# Minibinder mutations against an HTH asnC-type domain-containing protein

The target is an HTH asnC-type domain-containing protein from Pseudomonadota.

Target sequence: MSLDPFDLALLDAVQQDANTSQQDLGARVNLSPAAVNRRLKKLNADGVVRKTVSLVDPVAVGYGLTVITEVEVENERLDLLDAMKRTFLACPQVQQCYYVAGECDFVLIMAVRNMEQYTELTRTLFFESNNVKRFKTLVSMSNVKVGLDVPVA

Starting binder: GLEIEEALKELNELIPKIYAEEGVVAFEFEFDLKTGEFSAAAKDTPQYERALELVREAFILMWEEANS

Folding the sequences together gives this model.
């Protein structure tokens, strides 16, 4: 995949507001609307734009807590790690899961309604797992910045 | 069982009170599944102490279920 400066400017713009019209995008990056459309279609087809989704305010829909959970595994066998990854992937409350180097093995970013829900989830995620040695829970005091955009321009 | 559910119910009632008094909920806790050990850090108040004790009780019961 080869990206030129116009592609990067379009990616920056659509990460800020995916509803920006082709006309407004073209004015912003100095391309015709037709050229914008052609480039965006290619960026989507090539998988540079992975997907387009709406961001929902968790508090507005009753998700009052963000929790960061650090997980230490008992055994680093690949089959056991893959099973854990599948478990974390299947849990809707796990928004992000990172397999990391360091003192812990996984870092989970979780959105939950309340501590009751989180504590109950630990049963299936950690206590019923045969490969979790230890987990540490950090309750977010404030979500100062939450985003997935990549600074490309 | 019921003991876990009662602890979680009380915890769920207590957290909004902490929010009302403090403006935030600020604690951390850790559980070791090999030893059953629980550790935590929070502001030294009766409400935080009770909230963490409820989490601890729930985790110990879950741990006992998993090891039975």
């Amino acid at each position: 995949m080869s990206l030129d400066p116009f592609d990067l400017a379009l990616l920056d713009a659509v990460q800020q507001d995916a509803n920006t019209s082709q006309q407004d995008l073209g004015a912003r990056v100095n391309l015709s609307p037709a050229a914008v459309n052609r480039r965006l279609k290619k960026l989507n087809a090539d998988g540079v734009v992975r997907k387009t989704v709406s961001l929902v305010d968790p508090v507005a829909v009753g998700y009052g807590l963000t929790v960061i959970t650090e997980v230490e595994v008992e055994n680093e066998r690949l089959d056991l790690l893959d099973a854990m990854k599948r478990t974390f992937l299947a849990c809707p409350q796990v928004q992000q899961c990172y397999y990391v180097a360091g003192e812990c093995d996984f870092v989970l970013i979780m959105a939950v309604r309340n501590m009751e829900q989180y504590t109950e989830l630990t049963r299936t995620l950690f206590f019923e797992s045969n490969n979790v040695k230890r987990f540490k829970t950090l309750v977010s005091m404030s979500n100062v910045k939450v985003g997935l955009d990549v600074p490309v321009a | 069982g019921l003991e876990i559910e009662e602890a979680l119910k009380e915890l769920n009632e207590l957290i909004p009170k902490i929010y009302a008094e403090e403006g935030v909920v600020a604690f951390e806790f850790e559980f070791d599944l090999k030893t059953g050990e629980f550790s935590a850090a929070a502001k030294d108040t009766p409400q935080y102490e009770r909230a963490l004790e409820l989490v601890r009780e729930a985790f110990i019961l879950m741990w006992e279920e998993a090891n039975s």

Every structure and binding outcome here is a computer prediction, not a measurement.

## The binder's second helix

Q: In round 1, is F to K at position 59 beneficial, detrimental or neutral?

A: Severely detrimental, by prediction. The binder's F59 nestles among target T119, T122, F127 and F135, whereas lysine yields no reliable bound structure. This largely nonpolar patch probably cannot accommodate a buried charge.

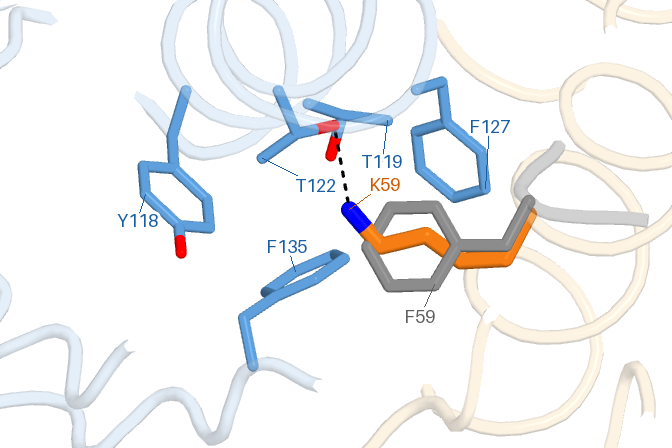
F to K at position 59, with the old side chain gray, the new one orange, and target residues including T119, F127 and F135 blue. In every panel, a dashed line is a polar contact in that particular model; only those that persist from model to model count as bonds in the text.

Q: With A to W at position 58, does the binder hold on any differently?

A: Yes, its predicted hold weakens. Alanine only grazes target T119. Tryptophan leans against it, but binder F59 and M62 lose touch with that threonine, suggesting that the big ring displaces its neighbours.

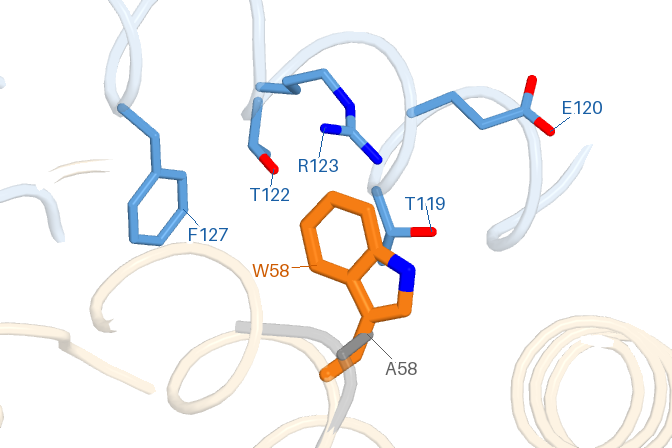
A to W at position 58, with target T119, T122 and R123.

## The binder's strand and flanking helices

Q: Does E to D at position 30 make the binder stick better?

A: No, predicted binding stays roughly where it was. On the binder's strand, either acid forms a salt bridge with target R134 and touches K136, so the shorter reach seems sufficient.

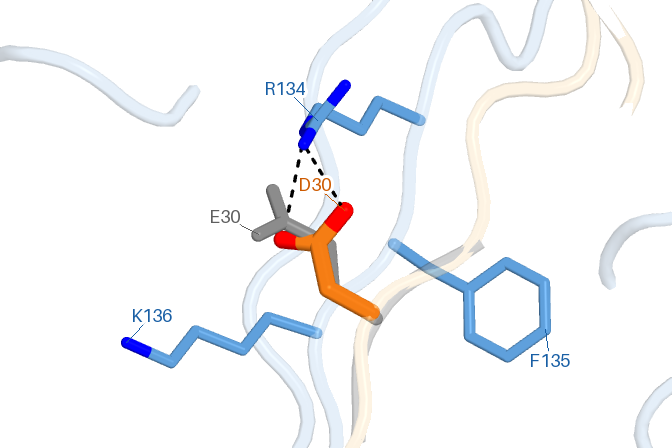
E to D at position 30, with target R134 and K136.

Q: Which label fits E to S at position 28: beneficial, detrimental or neutral?

A: Beneficial in the prediction, and S28 enters the running best. This strand residue gives up its salt bridge to target K136 while staying against L138. The contacts do not explain the gain.

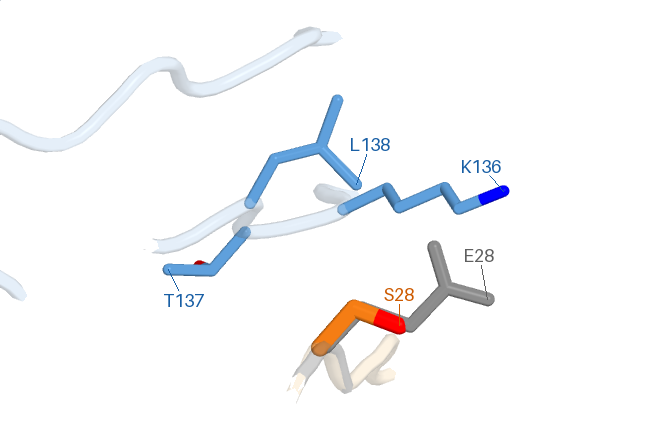
E to S at position 28, with target K136 and L138.

Q: If we swap E to Y at position 30, does the hold change?

A: Yes, the modelled hold loosens. Tyrosine still touches target R134 and K136, but a hydrogen bond replaces the salt bridge to R134, and the binder's first helix loses contacts with target E116 and E120. The missing negative charge is a likely cause.

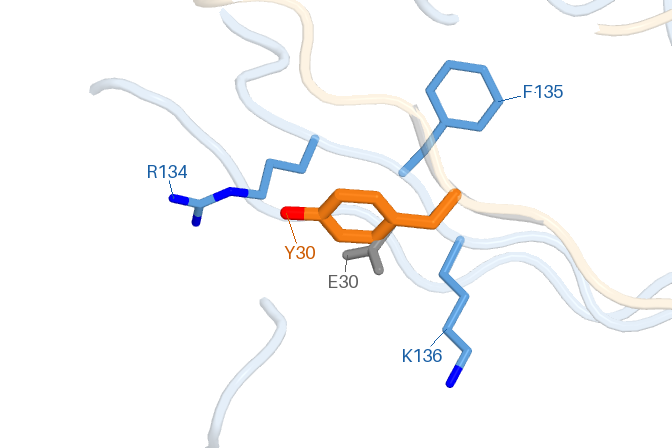
E to Y at position 30, with target R134 and K136.

Q: Would E to W at position 65 improve binding?

A: No, computed binding is about the same. On the second helix, tryptophan rests against target R123 where glutamate made a salt bridge, so that charge pair appears dispensable.

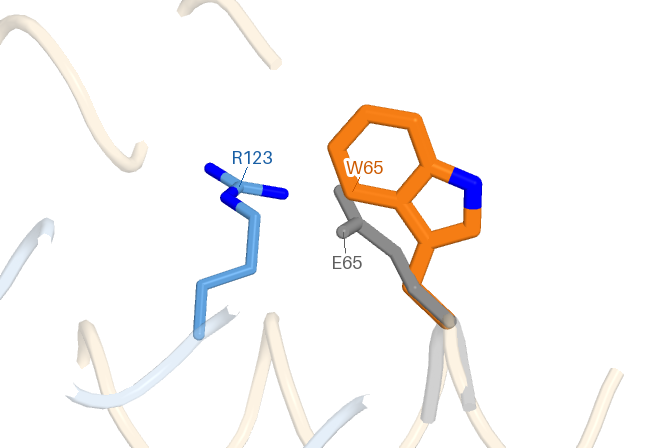
E to W at position 65, with target R123.

Q: Is F to H at position 29 helpful, harmful or neutral?

A: Neutral, as predicted. Histidine loses the phenylalanine's contact with target M115 and Y118 but still touches T137 and keeps the backbone hydrogen bond to it. Strand pairing may matter more here than the kind of ring.

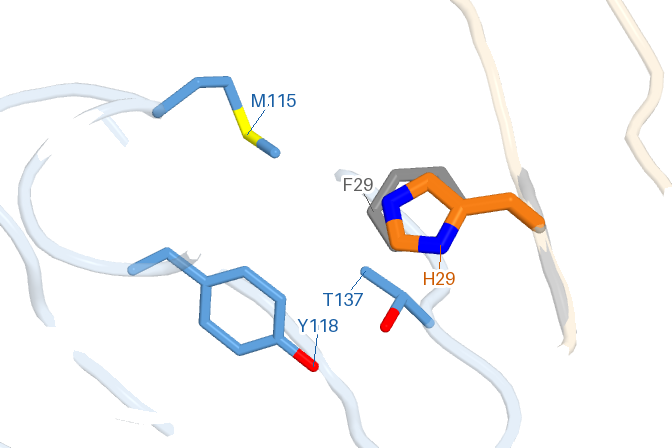
F to H at position 29, with target M115, Y118 and T137.

Q: Does L to W at position 11 alter the binder's grip?

A: Yes, the predicted grip is far weaker. Both side chains reach target M115 from the first helix, but with tryptophan, binder N12 loses its hydrogen bond to target N114 and binder I15 leaves M115. The added bulk probably pries the helix away.

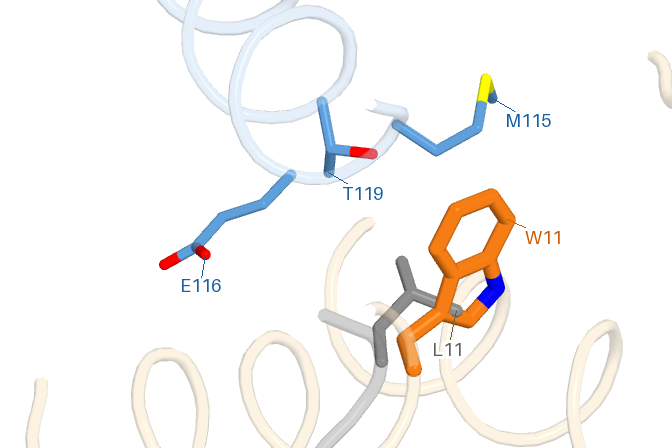
L to W at position 11, with target M115, E116 and T119.

Q: Does the binder stick better with D to N at position 32?

A: No, expected binding hardly moves. This strand aspartate forms a salt bridge with target R134, while asparagine merely brushes K133 and R134. The bridge apparently contributes little.

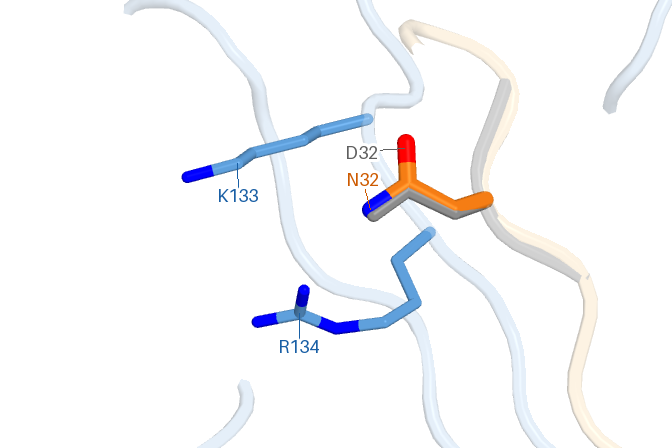
D to N at position 32, with target K133 and R134.

Q: And D to W at position 32: beneficial, detrimental or neutral?

A: Strongly detrimental in the prediction. Aspartate pairs with target R134, but with tryptophan the binder cannot be placed with any certainty. Since asparagine removes the charge harmlessly, the ring's size or greasiness is the likelier problem.

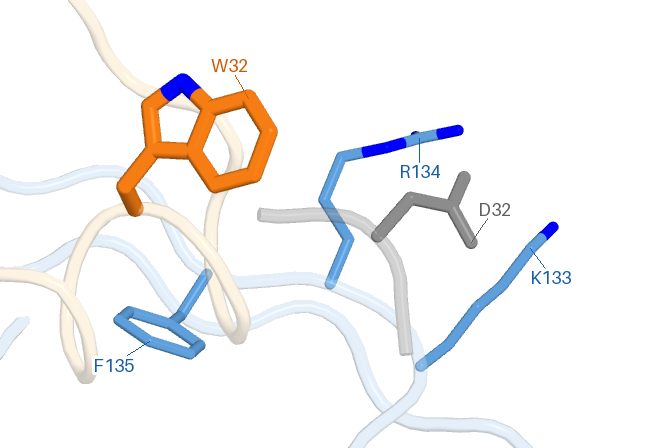
D to W at position 32, laid onto the earlier design's pose, with target K133, R134 and F135.

Q: If we try E to N at position 30, is the hold any different?

A: Yes, the binder is predicted to hold less well. Asparagine keeps contact with target K136 but lets go of R134. With aspartate tolerated and both uncharged replacements worse, this position seems to need an acid.

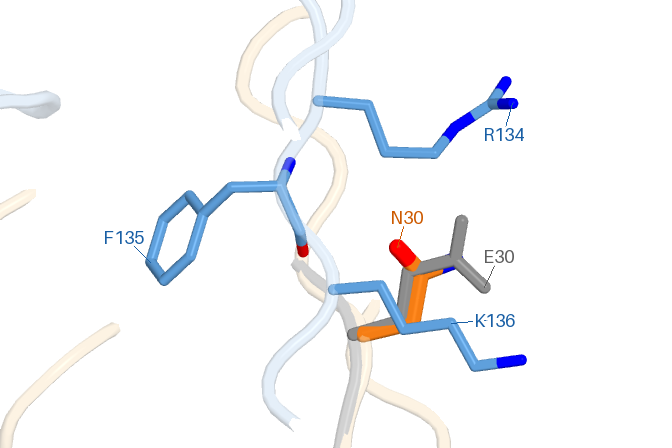
E to N at position 30, with target R134 and K136.

## Around target M115 and V139

Q: Does N to D at position 12 help the binder stick?

A: Yes, predicted binding improves, and D12 joins S28 in the running best. From the first helix, asparagine hydrogen-bonds to target N114 and E116. Aspartate lies against N114 and M115 and bonds to the backbone of M115 and E116.

Those two residues begin a target helix, where exposed amide groups welcome a negative charge, plausibly outweighing repulsion from E116's side chain. Contacts also shift elsewhere: binder Y19 and V25 now meet target M141, V25 with a backbone hydrogen bond, while binder L8, I15 and A26 give up some contact.

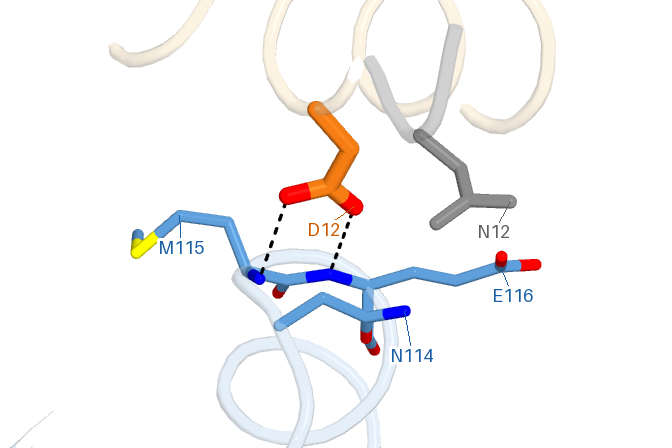
N to D at position 12, with target N114, M115 and E116.

Q: How would you label F to M at position 27: beneficial, detrimental or neutral?

A: Detrimental, as modelled. Methionine preserves the strand's pairing with target V139 and adds contact with M115, but binder D12 trades its backbone bonds to target M115 and E116 for a bond to N114. Disturbing that arrangement may cost more than the new contact earns.

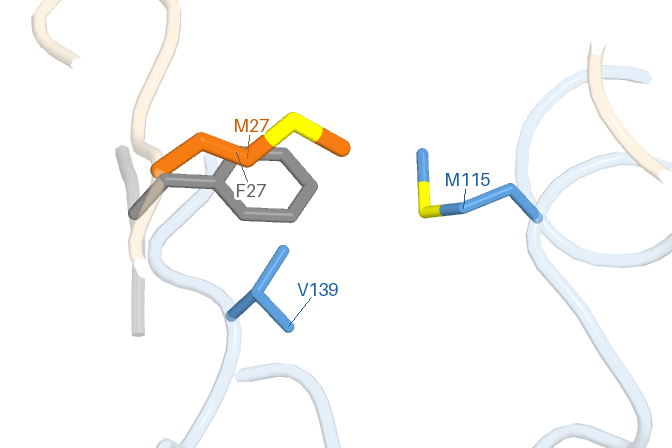
F to M at position 27, with target M115 and V139.

Q: Does A to K at position 26 change how the binder holds on?

A: Yes, the computed hold slips. Either residue only skims target V139, yet with lysine the neighbouring binder V25 loses its backbone hydrogen bond to target M141. This end of the strand pairing may be fraying.

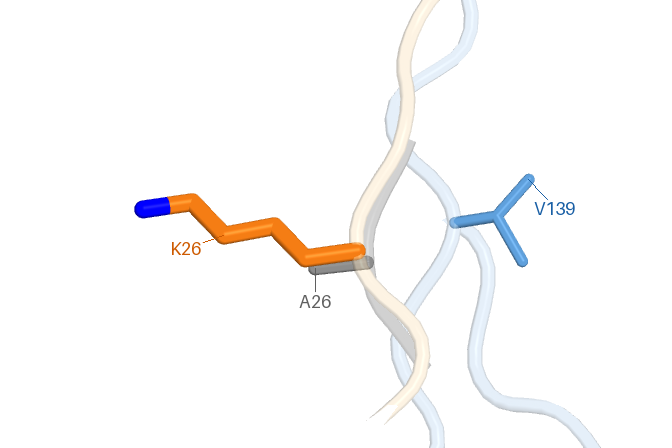
A to K at position 26, with target V139.

## The binder's strand and the loop beyond it

Q: Would F to Q at position 31 make binding stronger?

A: No, it is predicted to stay much the same. Glutamine keeps the backbone bond to target F135 but loses the ring's contacts with F127 and F135. Binder F59 now reaches target Y118 and binder W63 reaches target F127, which may compensate.

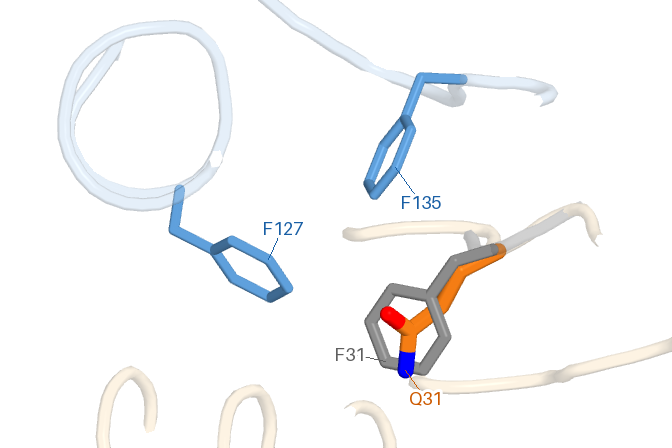
F to Q at position 31, with target F127 and F135.

Q: With binder D12 in place this round, is D to N at position 32 beneficial, detrimental or neutral?

A: Neutral again in the prediction. The salt bridge to target R134 gives way to faint contact with K133 and R134, further evidence that this charge is optional.

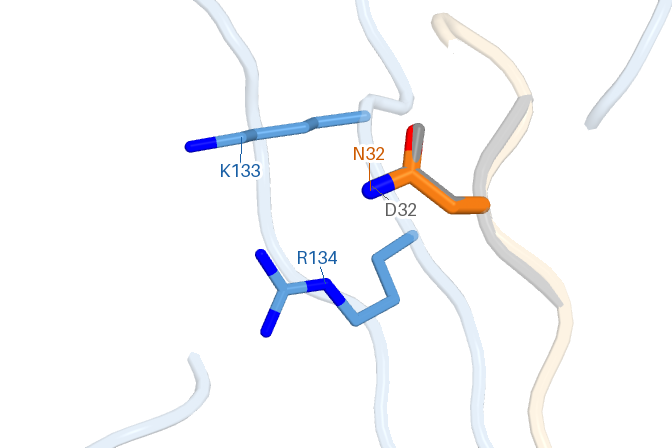
D to N at position 32, with target K133 and R134.

Q: If we swap K to R at position 34, does the grip differ?

A: Not really, the modelled grip is as before. Both loop residues touch target E74 and K133 and form a salt bridge with E74. Arginine also brings its charge near that of K133, at no evident cost.

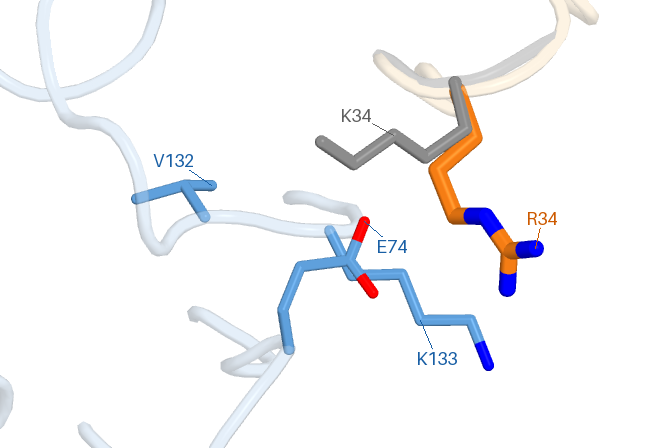
K to R at position 34, with target E74 and K133.

Q: Does K to E at position 34 make the binder stick better?

A: No, predicted binding stays about level. Glutamate loses lysine's contacts, salt bridge included, and sits near the like charge of target E74. Water may screen the charges around this loop.

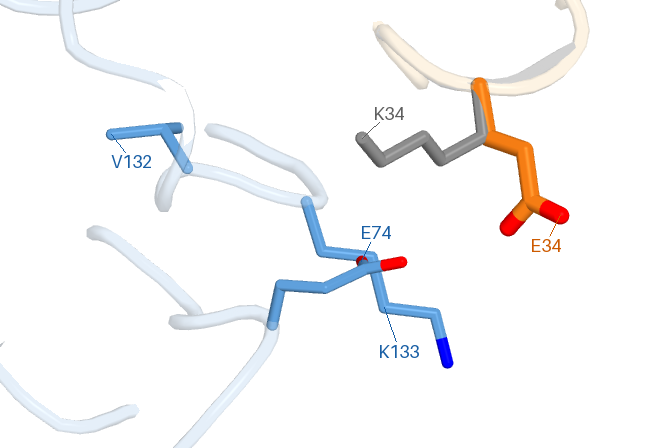
K to E at position 34, with target E74 and K133.

## The whole interface

The overall best carries E to S at position 28 and N to D at position 12. It is predicted to bind far better than the start, with a confidently modelled interface.

Final binder: GLEIEEALKELDELIPKIYAEEGVVAFSFEFDLKTGEFSAAAKDTPQYERALELVREAFILMWEEANS

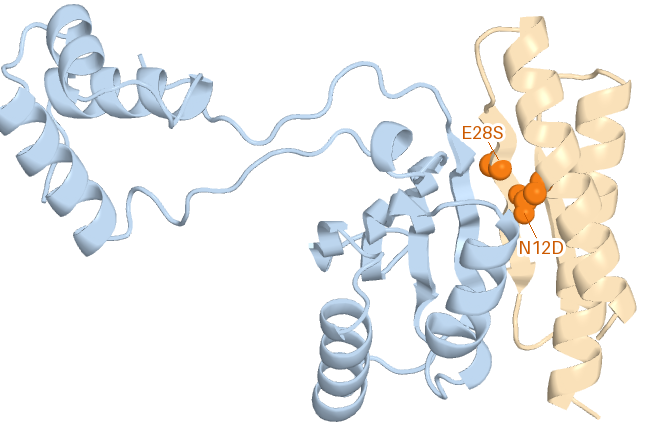
The final complex, with the target pale blue, the binder pale orange, and the changed side chains S28 and D12 as orange spheres.

The predictions favor a binder whose V25, F27, F29, F31 and L33 pair backbone to backbone with the target from M141 to K133. Along that stretch they prefer phenylalanine to methionine at 27, serine to glutamate at 28, and an acid at 30 facing target R134. On the binder's helices they favor phenylalanine at 59 against target F127 and F135, leucine at 11 beside target M115, and aspartate at 12 where the target's helix begins.

Taken singly, histidine at binder position 29, glutamine at 31, asparagine at 32, either charge at 34 and tryptophan at 65 are tolerated, so a salt bridge or ring contact need not be essential. The predictions argue against lysine at 26 or 59, loss of the charge at 30, and bulky tryptophan at 11, 32 or 58.